The target was an HTH HARE-type domain-containing protein: MIEEKILTEHPLGKSGKNISRHKYETIRQAMTEALRNKELTHTELMNQLNESLKGKFPDNISWYAETVKLDLEARKIIQRTDSKPQKYRLK

The starting nanobody, numbered sequentially along its chain, was: EVQLVESGGGLVQAGGSLRLSCAASGFTVRYNSMYWYRQAPGKQRVVVASISTFDEITYSNSVKGRFTISRDNAKNTVYLQMNSLKPEDTAVYYCARKKYFPTGKELHWGQGTQVTVSS

In silico complex, binder last:
């Protein structure tokens, strides 16, 4: 059976990535949980995802996290803040 | 801690309507795949409605056109509007959340709410 794929979006209209739906949902769920009731910098978000998925995720966590983060920005699920350093929050 | 609390069940005459609620805590309903399952006496628990993370909605053939799944993100709650109820809709109804793991997925269940449809 062919594994379901999803084409991710990019906030600047650049080409998305065609990735496993399961890997997408795993990262999306972890990311939205990490941002529940808080704002995180890019580095803080990546660190939390690496900690939660370390040793279990069958691919490059950072690559998938960045890919999904851009997708969630494009879909207006998360947004960048005006703070310095810049942070991300649920919209 | 993830909790799902179903309510709104009860006794109703055939042809009647009920609205089930599933109040969620410990996660955000908006960002999760949510399901309604039911289990009739002596039978397996089966899915009746689902709403995906992209708001894609699916119904089983037995309830299509009669039941409506929806969610209220402000209240962190999922609903099942059940119209034109039949005796065969009698079951315990469960709300469920799909939890994704890197190599698998599982459902987190609520306690269920009894729906009884009398003829």
């Amino acid at each position: 059976m062919i594994e379901e794929k999803i084409l991710t979006e990019h906030p600047l209209g650049k080409s998305g990535k065609n990735i496993s739906r399961h890997k997408y949902e795993t990262i999306r769920q972890a990311m939205t949980e990490a941002l529940r009731n808080k704002e995180l910098t890019h580095t803080e978000l990546m660190n939390q995802l690496n900690e939660s998925l370390k040793g279990k995720f069958p691919d490059n966590i950072s690559w998938y996290a960045e890919t999904v983060k851009l997708d969630l920005e494009a879909r207006k699920i998360i947004q960048r803040t005006d703070s310095k350093p810049q942070k991300y929050r649920l919209k | 801690e993830v909790q799902l609390v179903e309510s709104g069940g009860g006794l109703v005459q055939a042809g009647g309507s009920l609205r089930l609620s599933c109040a969620a805590s410990g996660f955000t309903v908006r960002y999760n795949s949510m399901y309604w399952y039911r289990q009739a006496p002596g039978k397996q628990r089966v899915v009746v409605a689902s709403i995906s993370t992209f708001d894609e909605i699916t119904y089983s053939n037995s309830v299509k056109g009669r039941f409506t799944i929806s969610r209220d993100n402000a209240k962190n709650t999922v609903y099942l509007q059940m119209n034109s109820l039949k005796p065969e809709d009698t079951a315990v109804y469960y709300c469920a959340r799909k939890k994704y793991f890197p190599t698998g997925k599982e459902l987190h269940w609520g306690q269920g709410t009894q729906v009884t449809v009398s003829s």

All structures and outcomes described here were predicted by a model, and none was measured in an experiment.

The first step paired Thr28→Asp in the binder's CDR1 with Phe54→Leu in CDR2, and predicted affinity was higher. Thr28 had only grazed the target's Arg36, whereas the negatively charged aspartate formed a salt bridge with it. Leu54 still lay against target Ile6 and Arg75 but gave up the phenylalanine's contacts with Arg21 and Tyr24. The new charge pair was a plausible source of the gain, though neither substitution was tested alone. Both were carried forward in the reference, the best design so far, on which each next step was built and judged.

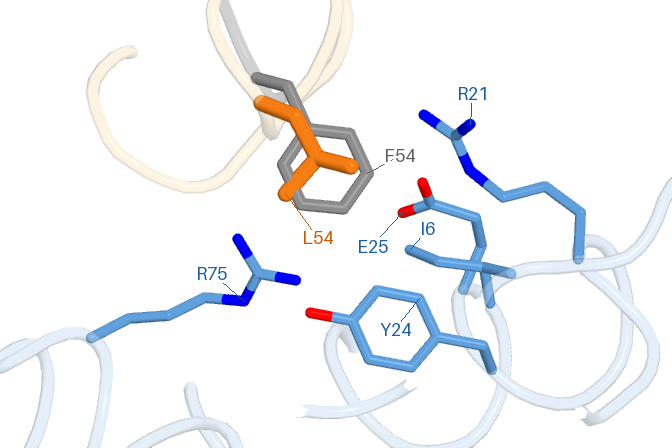
Phe54→Leu is shown with the old side chain in gray, the new one in orange, and target Ile6, Arg21, Tyr24, Glu25 and Arg75 in blue. The close-ups each come from a single predicted structure, whose polar contacts are dashed; the description keeps to bonds found in a majority of the models.

Step two, Lys98→Asn in CDR3, underperformed the reference in silico by a wide margin. Lys98 had made a hydrogen bond through its backbone to target Gln29, and the variant could not be placed reliably on the target. Asparagine offers the same backbone groups, so that contact did not explain the result. Lysine stayed.

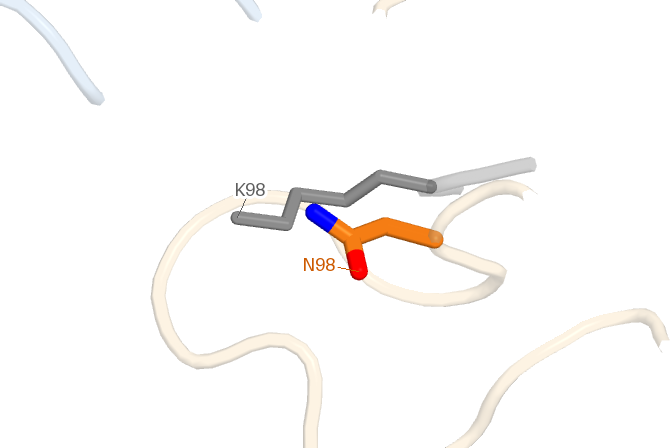
Lys98→Asn is overlaid on the earlier design's pose, with no target residue near enough to draw.

With Phe27→Ile in CDR1, predicted affinity was essentially unchanged. The ring had brushed target Glu33 and Arg36, and isoleucine brushed only Arg36, while the binder's Asn32 lost its hydrogen bond to target Gln29. Position 27 seemed peripheral, and the reference kept its phenylalanine.

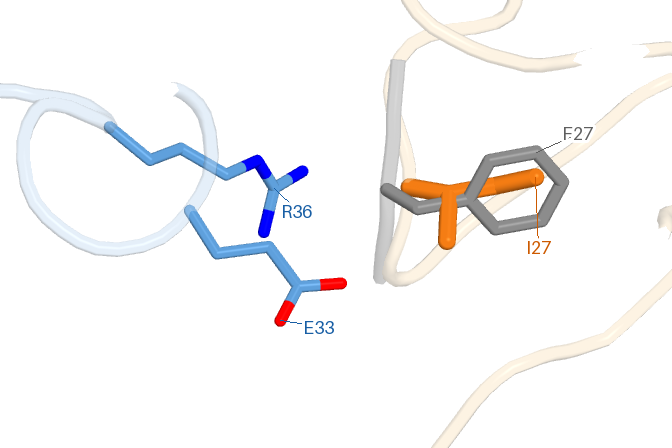
Phe27→Ile is shown beside target Glu33 and Arg36.

Next came Tyr100→Asp in CDR3, which was far inferior by the score. Tyrosine had rested on His22, Glu25 and Thr26 in a target helix, with its backbone hydrogen-bonded to Gln29. For the variant, no dependable binding arrangement emerged. Replacing a broad packing surface with a short, negatively charged side chain beside target Glu25 was a likely cause, and the substitution was dropped.

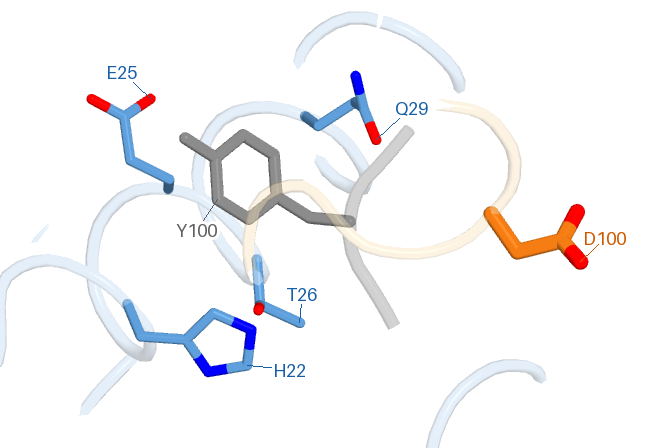
Tyr100→Asp is overlaid on the earlier design's pose, with target His22, Glu25, Thr26 and Gln29.

Step five made Tyr31→Leu in CDR1 and outperformed the reference in silico. Tyrosine had contacted target Thr32, Ile77 and Leu90 and formed a hydrogen bond to the backbone of Lys91. Leucine kept the packing, lost that bond, and used its own backbone to bond with target Arg28. This largely nonpolar patch apparently suited a compact aliphatic side chain better than a ring tipped with a hydroxyl. Leu31 joined the reference.

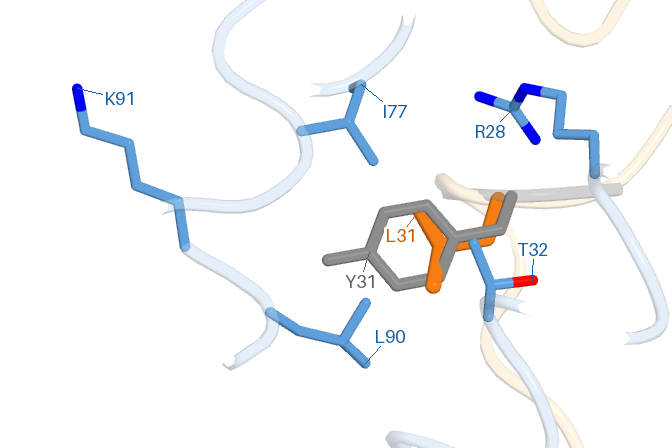
Tyr31→Leu is shown among target Arg28, Thr32, Ile77, Leu90 and Lys91.

After Thr53→Ile in CDR2, predicted affinity was lower. Threonine had sat against target Glu25 and Arg28, hydrogen-bonding to the glutamate and, through its backbone, to the arginine. Isoleucine touched Arg28 and Ile77 on the target but made neither bond. Both side chains branch close to the backbone, but isoleucine is larger and has no hydroxyl, which may have fitted these charged neighbours poorly. Thr53 was retained.

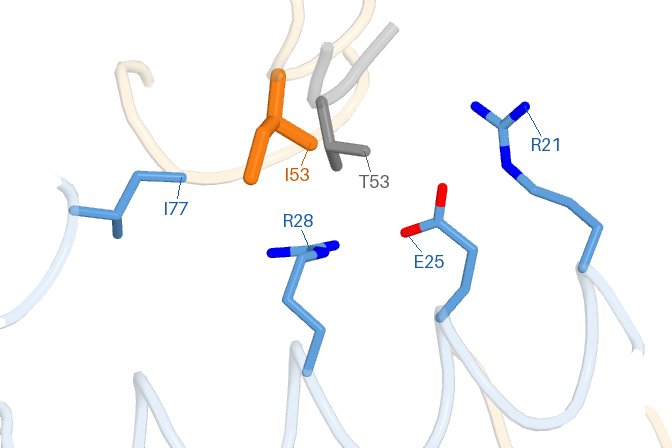
Thr53→Ile is shown with target Arg21, Glu25, Arg28 and Ile77.

Step seven combined Ser33→Thr in CDR1 with Lys98→Leu in CDR3, and the pair was superior by the score. Binder position 33 had no lasting contact with the target before or after, and Leu98 made the same backbone hydrogen bond to target Gln29 as lysine had. The contacts therefore left the gain unexplained, although better support for the binder's own loops was one possibility. Both substitutions entered the reference, their separate contributions unknown.

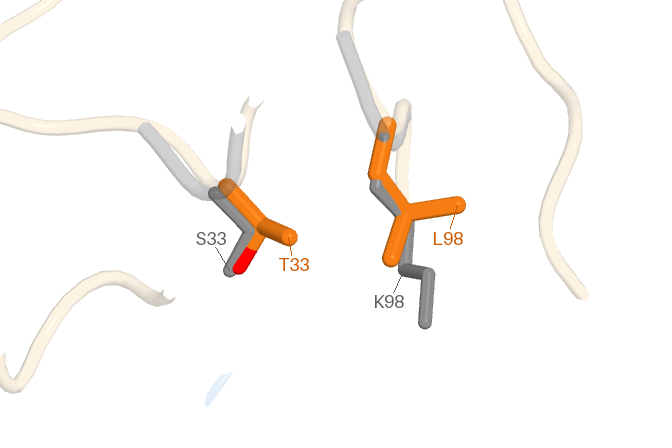
Lys98→Leu and Ser33→Thr are shown with no target residue close enough to draw.

Ser52→Met in CDR2, together with Leu98→Phe, gave a much lower predicted affinity. Met52 lost the serine's faint contact with target Arg21, while Phe98 preserved the backbone bond to target Gln29. Elsewhere, binder Leu31 parted from target Ile77, and binder Thr53 lost both its hydrogen bond and its packing with target Glu25. A new salt bridge from binder Lys99 to target Glu33 did not compensate. One or both bulkier side chains may have displaced the loops, and neither was kept.

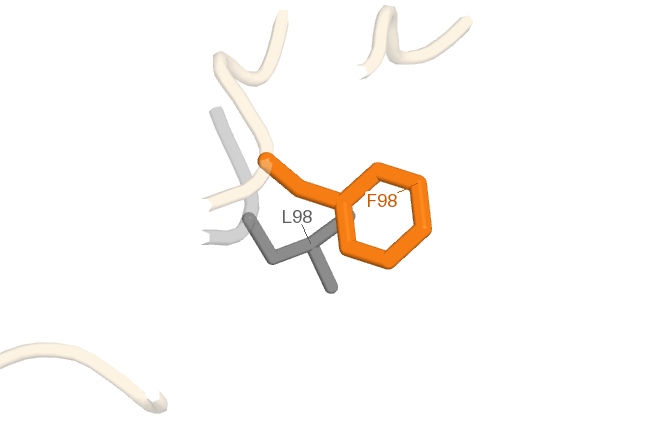
Leu98→Phe is shown with no target residue within drawing range.

In step nine, Thr53→Ser in CDR2 and Arg97→Gly in CDR3 together underperformed in silico. Serine still bonded to target Glu25 and leaned on Arg28, adding a backbone bond there, but it no longer lay against the glutamate. Glycine erased the salt bridge from position 97 to target Glu33. Binder Lys99 took up that partner and binder Leu54 reached target Ile6 and Tyr24, while binder Leu31 and Pro102 lost target Ile77 and Leu53, respectively. The missing arginine was a reasonable suspect, but its effect was not isolated. The reference stood.

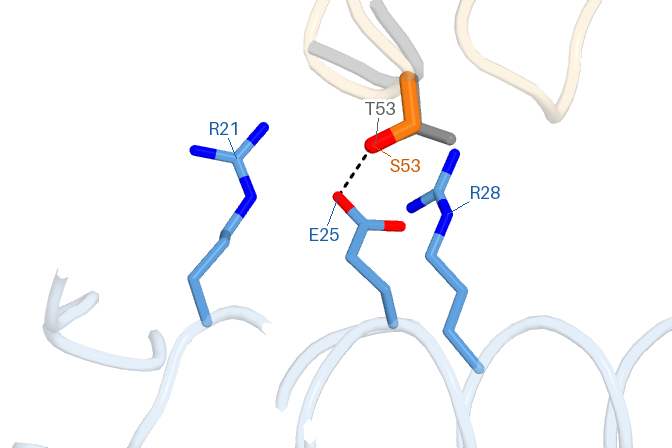
Thr53→Ser is shown next to target Arg21, Glu25 and Arg28.

Leu54→Thr in CDR2 was inferior by the score. In the reference of that stage, leucine lay against target Arg75, whose side chain offers a nonpolar stretch below its charged tip. Threonine made no persistent contact, probably because it was too short and polar to use that surface. Leucine remained.

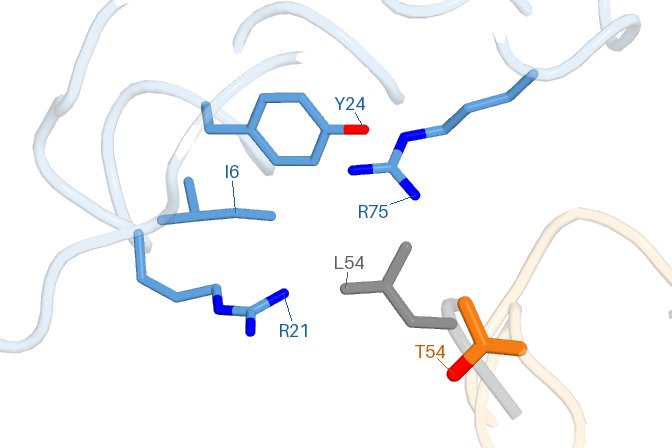
Leu54→Thr is shown with target Ile6, Arg21, Tyr24 and Arg75.

Step eleven applied Thr53→Ile to the reference that now carried Thr33 and Leu98, and predicted affinity was again lower. Isoleucine stayed against target Arg28 but lost the hydrogen bond and packing with Glu25. Binder Lys99 gained target Glu33, and binder Leu31 lost target Ile77. The same outcome in two backgrounds strengthened the case for keeping threonine.

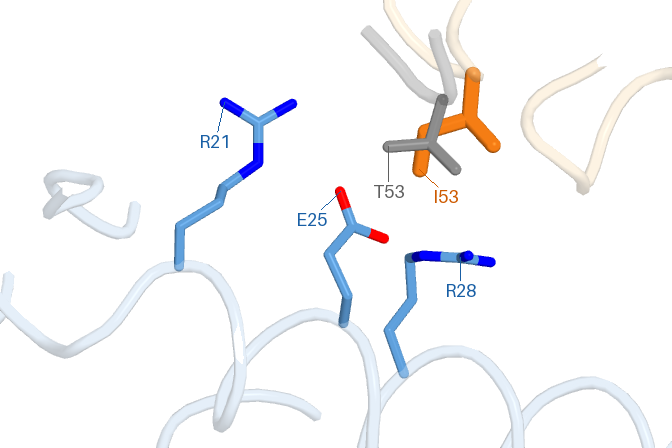
Thr53→Ile is shown alongside target Arg21, Glu25 and Arg28.

Glu56→Pro in CDR2 performed on a par with the reference in silico and was not adopted. Proline gave up the salt bridge to target Arg21, but the binder's neighbouring Asp55 formed one instead. Binder Leu54 also reached target Tyr24, and binder Lys99 paired with target Glu33. These gains may have offset further losses, since binder Leu31 left target Ile77 and binder Thr53 left target Glu25. The Thr53 hydrogen bond was evidently not indispensable in every setting.

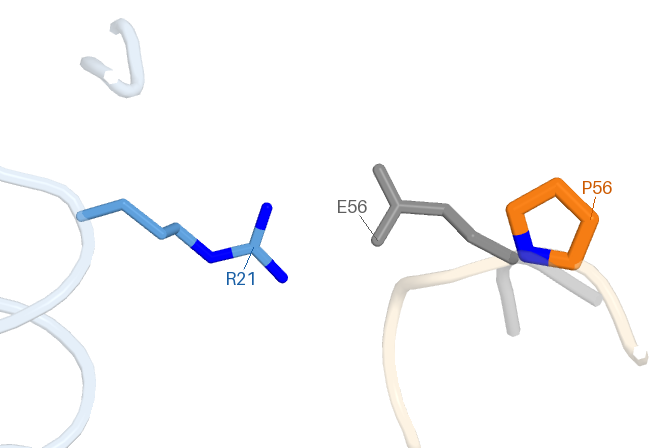
Glu56→Pro is shown near target Arg21.

Predicted affinity with Thr103→Tyr in CDR3 held about level. Threonine had only skimmed target His22 and Lys56, whereas the larger ring settled against Lys56 and Pro58 in a target loop. The extra packing brought no clear advantage, so the reference was unchanged.

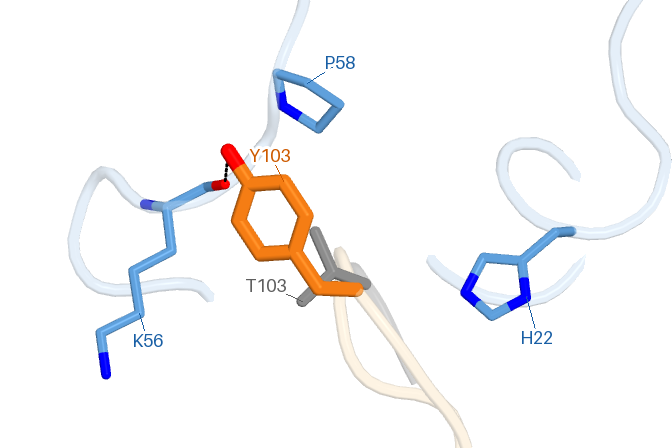
Thr103→Tyr is shown with target His22, Lys56 and Pro58.

Step fourteen, Ser52→Arg in CDR2, was roughly equivalent by the score. Where serine had lightly touched target Arg21, arginine reached target Glu4 to form a salt bridge, but also brought its positive charge close to Arg21. Binder Leu31 lost target Ile77 as well. Attraction and repulsion may have cancelled, and serine stayed.

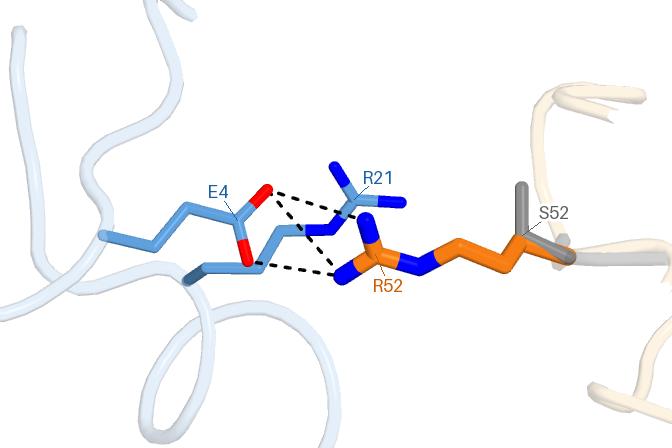
Ser52→Arg is shown with target Glu4 and Arg21.

Tyr100→Leu in CDR3 about matched the reference in silico. Leucine lost target His22 but still covered Glu25 and Thr26 and kept the backbone bond to Gln29. Set beside the aspartate result, this suggested that position 100 needed an uncharged side chain of some bulk, though not necessarily a ring. Tyrosine was kept.

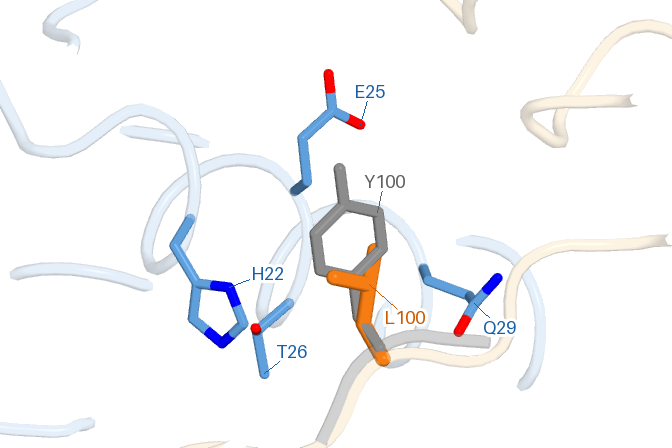
Tyr100→Leu is shown against target His22, Glu25, Thr26 and Gln29.

With Thr103→Ile, predicted affinity hardly moved. Isoleucine traded the light contacts with target His22 and Lys56 for packing against Pro58, and binder Lys99 bridged to target Glu33. As with tyrosine, closer contact with this target loop seemed to add little, and the substitution was left behind.

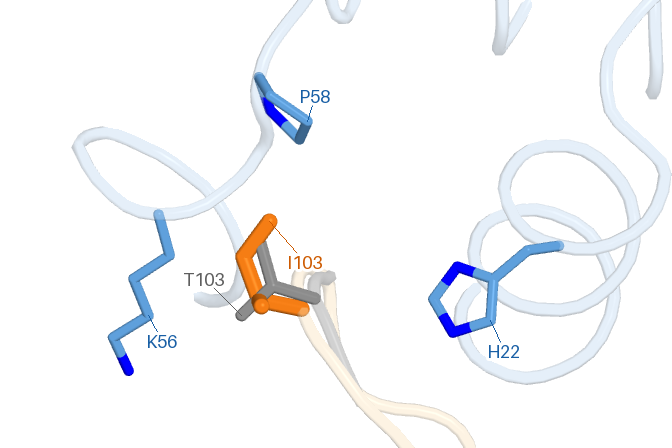
Thr103→Ile is shown beside target His22, Lys56 and Pro58.

Step seventeen, Thr53→Leu with Leu54→Val in CDR2, underperformed heavily in silico. The binder's new Leu53 lay against target Arg28 and Ile77 but lost the threonine's hydrogen bond and packing with Glu25. The shorter Val54 only grazed target Arg75 and Ile77, where leucine had rested on Arg75. Binder Leu31 also lost target Ile77, and binder Glu56 lost its salt bridge to target Arg21. Both substitutions resembled earlier unfavorable ones, so both may have contributed, and neither was kept.

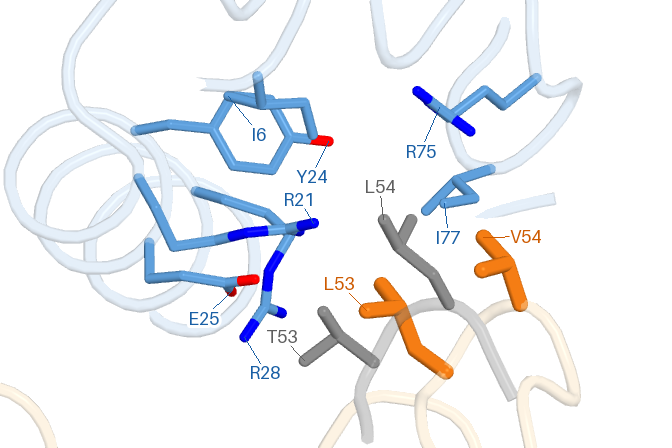
Thr53→Leu and Leu54→Val are shown with target Ile6, Arg21, Tyr24, Glu25, Arg28, Arg75 and Ile77.

Step eighteen joined Asn32→Glu in CDR1 to Thr103→Ala in CDR3 and was comparable to the reference by the score. Glu32 kept the hydrogen bond to target Gln29 and added packing there, but placed its negative charge near target Glu33. Ala103 retained only a glancing contact with target His22. Binder Lys99 paired with target Glu33, while binder Asp28 lost its bridge to target Arg36 and binder Gly104 lost its backbone bond to target His22. Gains and losses appeared to balance, and neither substitution was taken up.

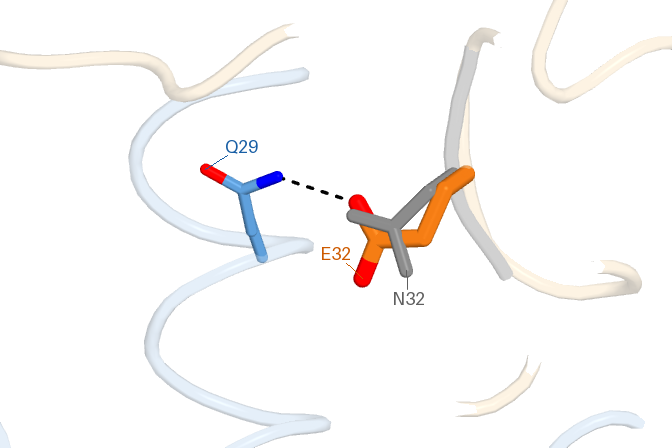
Asn32→Glu is shown with target Gln29.

The best design overall was the one from step seven, carrying Thr28→Asp, Tyr31→Leu, Ser33→Thr, Phe54→Leu and Lys98→Leu. Its predicted affinity was far higher than that of the starting nanobody, and its interface was modelled with confidence. Its sequence was: EVQLVESGGGLVQAGGSLRLSCAASGFDVRLNTMYWYRQAPGKQRVVVASISTLDEITYSNSVKGRFTISRDNAKNTVYLQMNSLKPEDTAVYYCARLKYFPTGKELHWGQGTQVTVSS

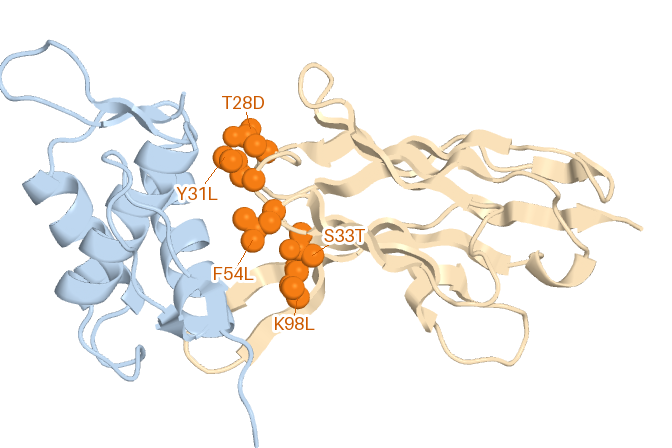
The whole final complex is shown with the target in pale blue, the binder in pale orange, and the side chains that differ from the start as orange spheres.

Against this target, the predictions favored nonpolar packing combined with well-placed polar contacts. In CDR1, that meant leucine at 31 on target Thr32, Ile77 and Leu90, with Asp28 facing target Arg36 and Arg30 bonding to the backbone of target Lys91. In CDR2, they favored a small, hydroxyl-bearing threonine at 53 beside target Glu25 and Arg28, leucine at 54 against target Arg75, and probably an acidic residue within reach of target Arg21.

In CDR3, the favored design paired Arg97 with target Glu33, placed tyrosine at 100 on the target helix, where leucine did about as well, and set Pro102 among target Thr26, Leu53, Lys56 and Phe57. The loop's backbone bonded to target His22, Thr26 and Gln29. Leu98 was favored in company with Thr33, while binder positions 27 and 103 tolerated the changes tried. The predictions argued against aspartate at 100, asparagine at 98, larger nonpolar residues at 53 and shorter side chains at 54, as well as added bulk at 52 and 98 together, or serine at 53 with glycine at 97.